# Tuning a helical minibinder against an XRE family regulator

The starting design is a 63-residue minibinder that lays two helices against an XRE family transcriptional regulator from Eubacterium.

Target sequence: MKSIPTSELLKQLNNANNLDEYFKQNQEYFLDNTISEYLYNVFAEKCLVKSRVFRKAEIDEIYGYQIFSGKKNPSRNTLIAICIGARFTLNEIQSALKIAGYATLYSKSKRDSIIIFGINNSKDVCEINEMLFEQNENTLN

Starting design: MSERERERRRERERRARAYIPYLAQLYKDLKDALEDEPEEEQEKAAGIYRRTLEKFREFLEEQ

Structure prediction before any mutation:
């Protein structure tokens, strides 16, 4: 997928006379991956075992497989938990959130800053949940 | 009761209610780890459960 500044693409959309022409001229710039495709590709690249990640993420195994098949979209919390259980980097987690249509982790959010801190210090899901609970924040599960 | 005291009481009630489902999840995690996970994971689950139980006991005694 080729990159273009969002502001430039918006300018072309604002000036477009019809939607089909806009799509034909710009289709190479559109995101064409679903969250299930992104997770599948990263898991394959990292040689990860799905069932072990679901246990580490403390999520239901059936629900986890439904997410990977595309039958179900994960919640923001579930997606973060899967990514942490899979030992994604912060950048990979931010990409997953964007692809799924969620707000990325934001360091000026108290809750998100705890999660970022946990990721940066190689904490797993249960350890991050302990930190969240200590700070009176909702846990990931 | 002042407004600050009312807010403090509401916060304490929310905190008390949060402990129960969280401890239930931690107990389940520990039970699962004892059945299927290596010792390191069992010790981690047990540690979190024990620390959280102790904090809950202290929380209840603050009154």

On the binder's first helix, R15, Y19 and Y22 gather around target F133, while D29 sits near the similarly charged target E58. On the second, I48 rests against target C126 and E130, and E41, K44, R51 and K55 form salt bridges with target K56, D124, E130 and E134, respectively.

All structures and binding outcomes here come from computation, and none has been measured. Each candidate is built from the best design so far, called the reference, and compared with it.

## D32L

What happens when binder D32, a first-helix aspartate with no consistent target contact, becomes leucine?

The result is a predicted gain, and D32L joins the reference. The leucine only grazes target R55, so contacts explain little. It may help by favoring the helix more than aspartate does.

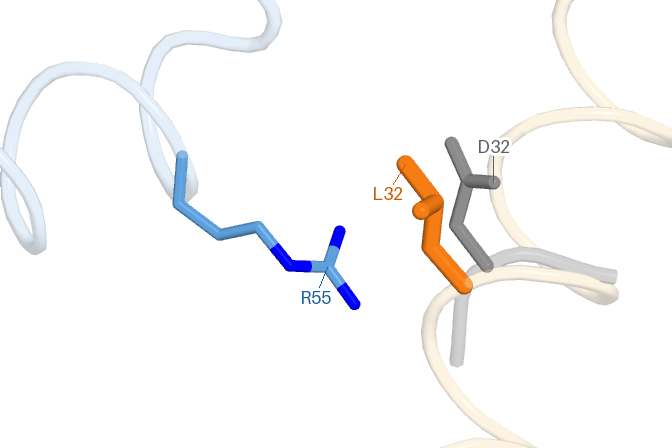
D32L near target R55, with the old side chain in gray, the new one in orange and the target residue in blue. Throughout, dashed lines are the polar contacts of just the one model drawn; only those that persist from model to model count as bonds in the text.

## D36H + E41K

Binder D36, in the loop, brushes target R55, while E41 pairs with target K56 and lies near the acidic D124. How do histidine at 36 and lysine at 41 fare?

They bring a large predicted loss. H36 rests against R55, and contacts appear from binder Q25 to target N141 and binder K44 to target E127, but K41 hardly meets K56. Replacing a salt bridge with like charges is a plausible cause, though neither substitution is tested alone.

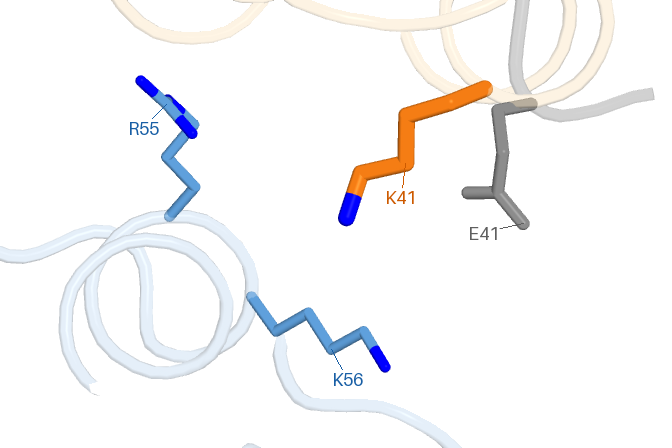
E41K with target R55 and K56.

## Q25N + E41I

What if binder Q25, which lightly touches target E58, shortens to asparagine while E41, the partner of target K56, becomes isoleucine?

The predicted loss is large, and the candidate cannot be placed reliably on the target. Isoleucine cannot form a salt bridge and asparagine is less suited to a helix, so either could contribute.

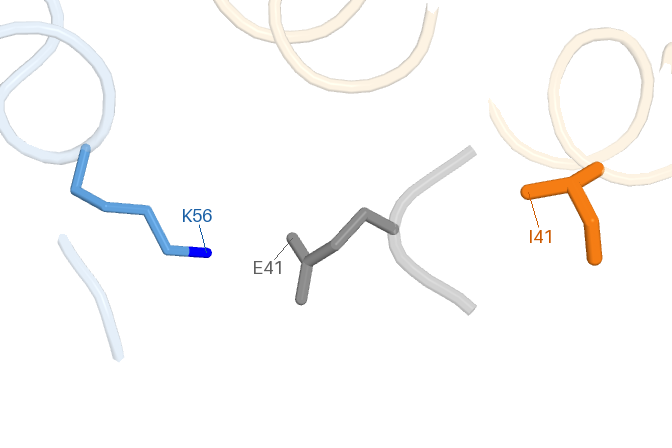
E41I near target K56, with the candidate overlaid on the reference pose.

## Q25P

How does proline do in place of binder Q25, with its glancing contact to target E58?

This substitution gives a large predicted loss, with no dependable binding arrangement. Proline lacks the backbone amide hydrogen that a helix needs, so it probably distorts the first helix.

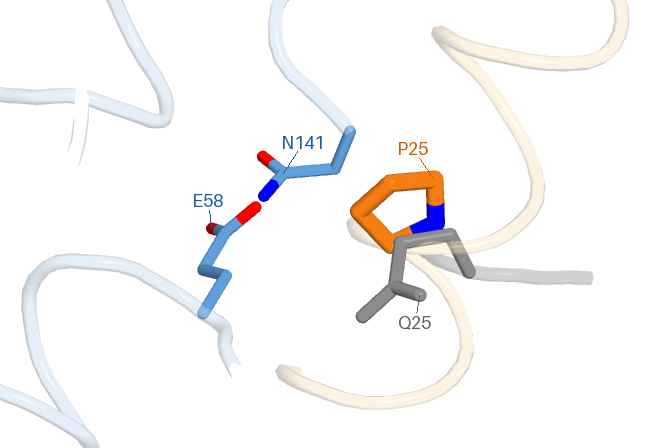
Q25P overlaid on the reference pose, near target E58 and N141.

## D29N

Binder D29 lies against target E58, acid beside acid. What does changing it to asparagine do?

It yields a predicted gain and is carried forward with D32L. N29 stays against E58 and now hydrogen bonds to it, while binder Q25 settles against target N141. The likely benefit is that a neutral amide of nearly the same size replaces repulsion with a hydrogen bond donor.

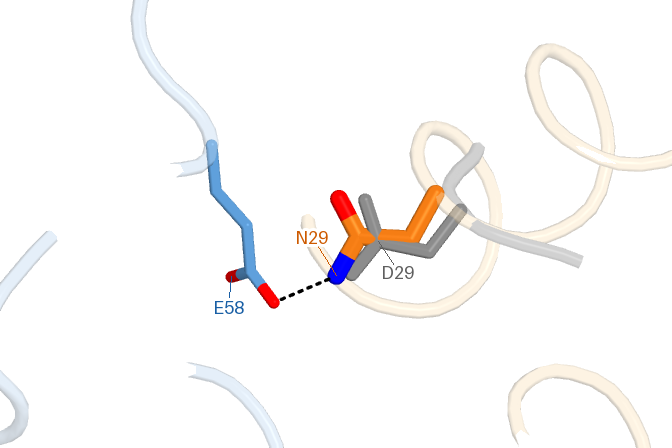
D29N beside target E58.

## D36N

In the current reference, binder D36 forms a salt bridge with target R55. What follows from the same acid-to-amide substitution here?

Predicted binding is essentially unchanged, so the reference keeps D36. N36 still lies against R55 without the charge pairing, which suggests that this salt bridge adds little overall.

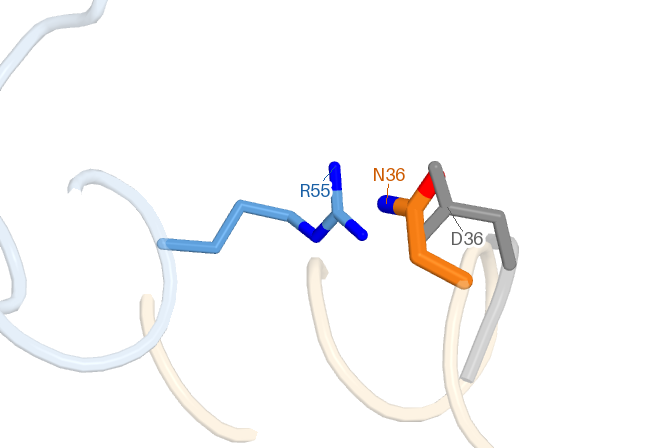
D36N beside target R55.

## I48H

Binder I48 nestles against target C126 and E130. How does histidine compare in that spot?

The candidate shows a predicted loss. H48 touches the same residues, but binder E41 loses its salt bridge to target K56 and its proximity to D124, and binder K44 leaves target C126. The polar ring may fit differently enough to shift the second helix.

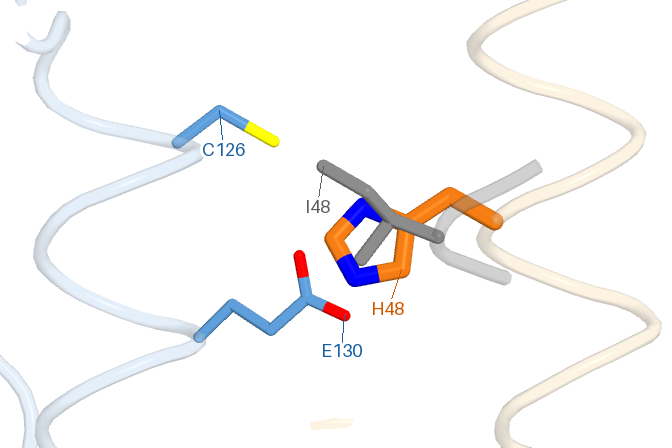
I48H with target C126 and E130.

## R51V

What happens if binder R51, which forms a salt bridge with target E130, becomes valine?

A large predicted loss follows. V51 makes no lasting target contact, binder K44 loses touch with target C126, and binder E41 is no longer near target D124. Valine has neither the reach nor the charge to engage E130, a pairing that seems to anchor this helix.

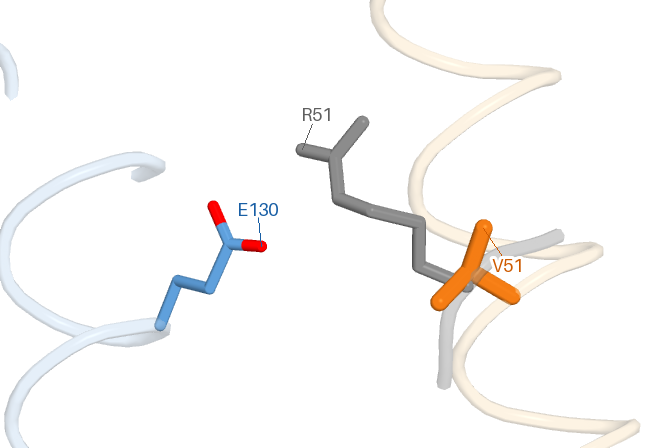
R51V near target E130.

## E41D + R51N

Binder E41 and R51 pair with target K56 and E130. What about the shorter polar residues aspartate and asparagine in their places?

Together they produce a large predicted loss. Neither new side chain holds a target contact. D41 keeps the negative charge, so reach appears to matter for the K56 pairing, although the change at 51 could account for the outcome by itself.

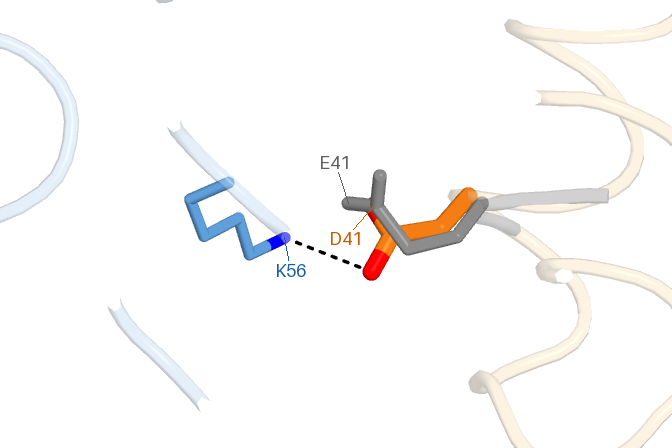
E41D near target K56.

## K44H

Binder K44 forms a salt bridge with target D124 and leans on C126. What does histidine make of this position?

The answer is a predicted loss, and K44 stays. H44 hydrogen bonds to D124 and contacts target E127, while binder E41 no longer sits near D124. A mostly neutral histidine is probably a weaker partner than lysine for this acidic patch.

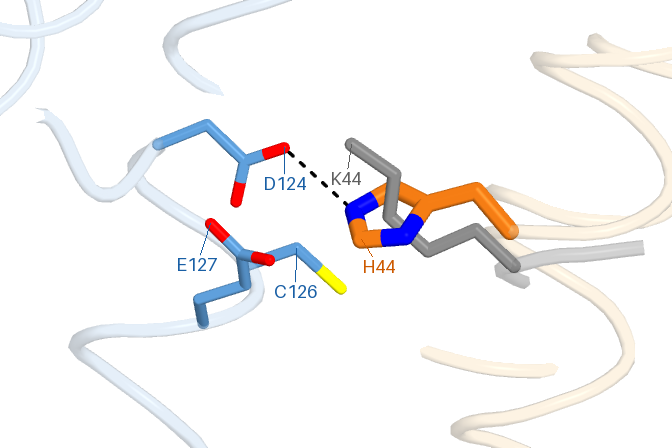
K44H with target D124, C126 and E127.

## A16Y + Q25R

Binder A16 has no regular target contact, and Q25 rests against target N141. How does the design respond to tyrosine at 16 and arginine at 25?

The pair earns a predicted gain, and both enter the reference. R25 still touches N141 and adds hydrogen bonds to its backbone and to target T139, while Y16 remains off the interface. Arginine's long reach and hydrogen bond donors make it the likelier contributor, but the substitutions arrive together and a role for Y16 cannot be excluded.

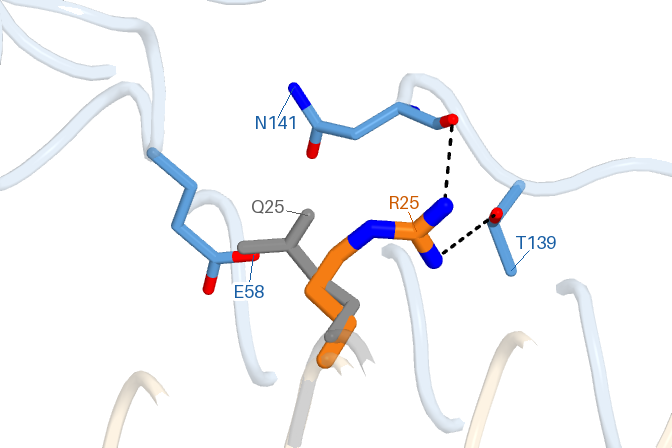
Q25R with target E58, T139 and N141.

## E35R + E43I

Neither binder E35 on the first helix nor E43 on the second engages the target consistently. What comes of making them arginine and isoleucine?

The prediction holds level, and the reference stays as it is. The new residues also make no sustained contact, so the shift in charge probably falls where the target hardly senses it.

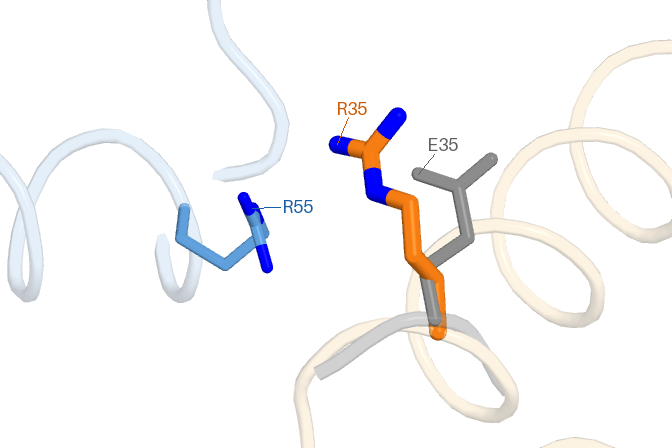
E35R with target R55.

## R15H + R25Q

Binder R15 lies against target F133 and N136, hydrogen bonding to the F133 backbone and to N136. Binder R25 bonds to target T139 and the N141 backbone. What if 15 becomes histidine and 25 returns to glutamine?

This candidate suffers a large predicted loss. H15 only skims N136, and Q25 touches N141 without the hydrogen bonds. New contacts from binder Y22 to target N129 and binder L32 to target R55 do not compensate. The missing hydrogen bonds are the likely cause, though each position's share is unknown.

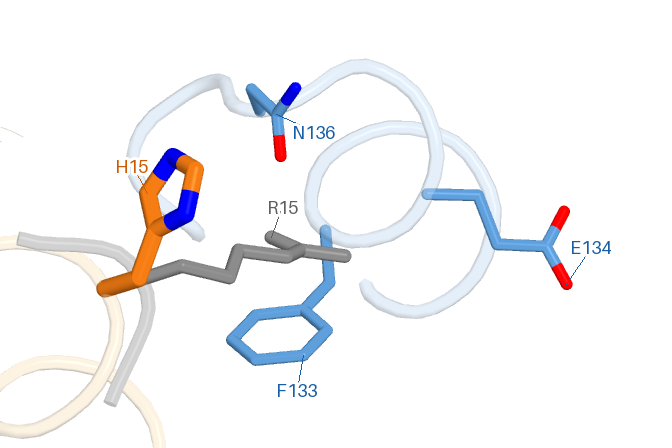
R15H with target F133, E134 and N136.

## Y27E + Q63P

Binder Y27, in the first helix, and Q63, at the chain's end, have no persistent target contacts. What is the effect of glutamate at 27 and proline at 63?

There is no appreciable predicted change, and neither is kept. Both positions remain out of contact. Proline is presumably tolerated here, unlike at 25, because the terminal residue has no helix to interrupt.

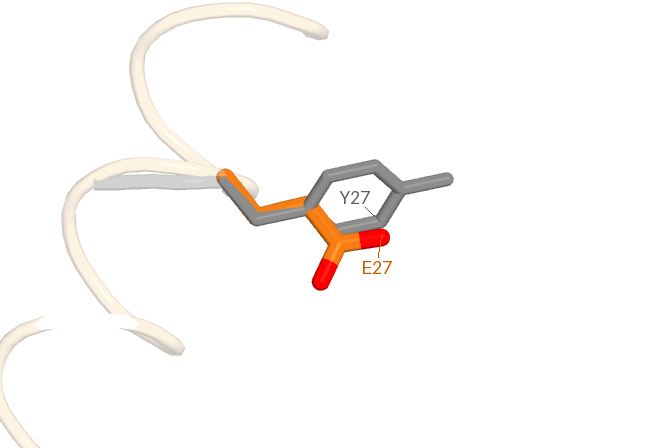
Y27E, with no target residue close enough to be drawn.

## N29S

Binder N29 touches target E58 and hydrogen bonds to it. How does the smaller serine compare?

Serine leads to a large predicted loss, leaving the binder's placement uncertain. Since it is also neutral, removing the original negative charge is apparently not enough. Asparagine's reach and amide geometry may matter, but there are no reliable contacts to confirm this.

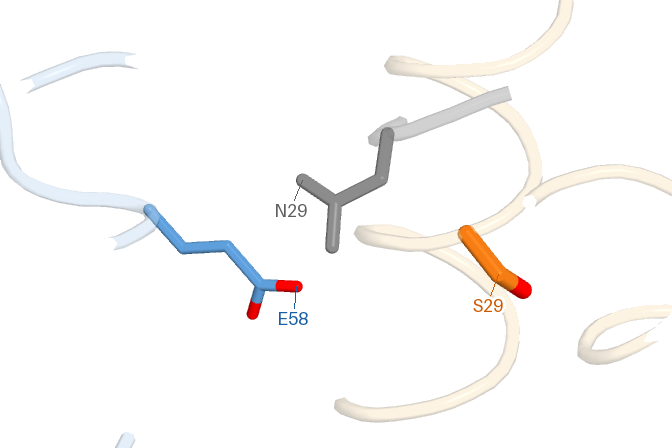
N29S near target E58.

## R15A + R51Y

Binder R15 engages target F133 and N136, and R51 pairs with target E130. What happens with alanine at 15 and tyrosine at 51?

The outcome is a large predicted loss, and no trustworthy pose emerges. Alanine cannot supply arginine's side-chain hydrogen bonds, and tyrosine lacks its charge. Both helices may lose an anchor, though the effects cannot be separated.

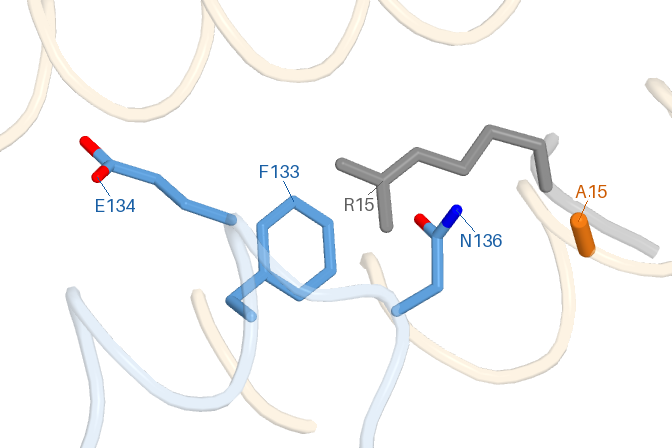
R15A overlaid on the reference pose, near target F133, E134 and N136.

## A16Y + Q25R + D29N + D32L

The best design carries these four substitutions, all on the first helix. It shows a large predicted gain over the start, and its interface is modelled with confidence.

Final design: MSERERERRRERERRYRAYIPYLARLYKNLKLALEDEPEEEQEKAAGIYRRTLEKFREFLEEQ

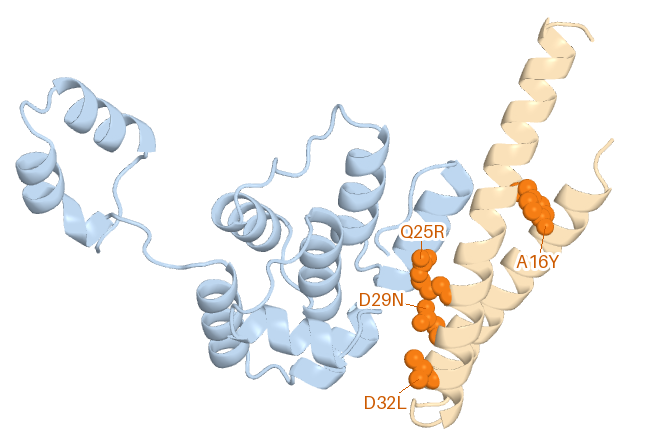
The final complex, with the target in pale blue, the binder in pale orange and side chains that differ from the start as orange spheres.

## What this target wants from a binder

On the first helix, the predictions favor hydrogen bond donors with enough reach: arginine at 15 for target F133 and N136, arginine at 25 for target T139 and N141, and asparagine at 29 for target E58. The evidence for both arginines comes from paired substitutions. Binder Y19 and Y22 provide aromatic packing around F133, though neither is varied, and leucine is preferred to aspartate at 32 despite little contact.

On the second helix, the predictions favor long, positive side chains facing the target's acids, with K44 opposite D124 and R51 opposite E130. Between them, the hydrophobic I48 suits the surface at target C126 and E130. Glutamate at 41 reaches target K56 and seems worth keeping, although it is never changed alone. In the loop, binder D36 and E37 both pair with target R55, but the charge at 36 appears dispensable.

The predictions argue against proline within the first helix, aspartate or serine at 29, histidine at 44 or 48, and short, neutral replacements for the interface arginines.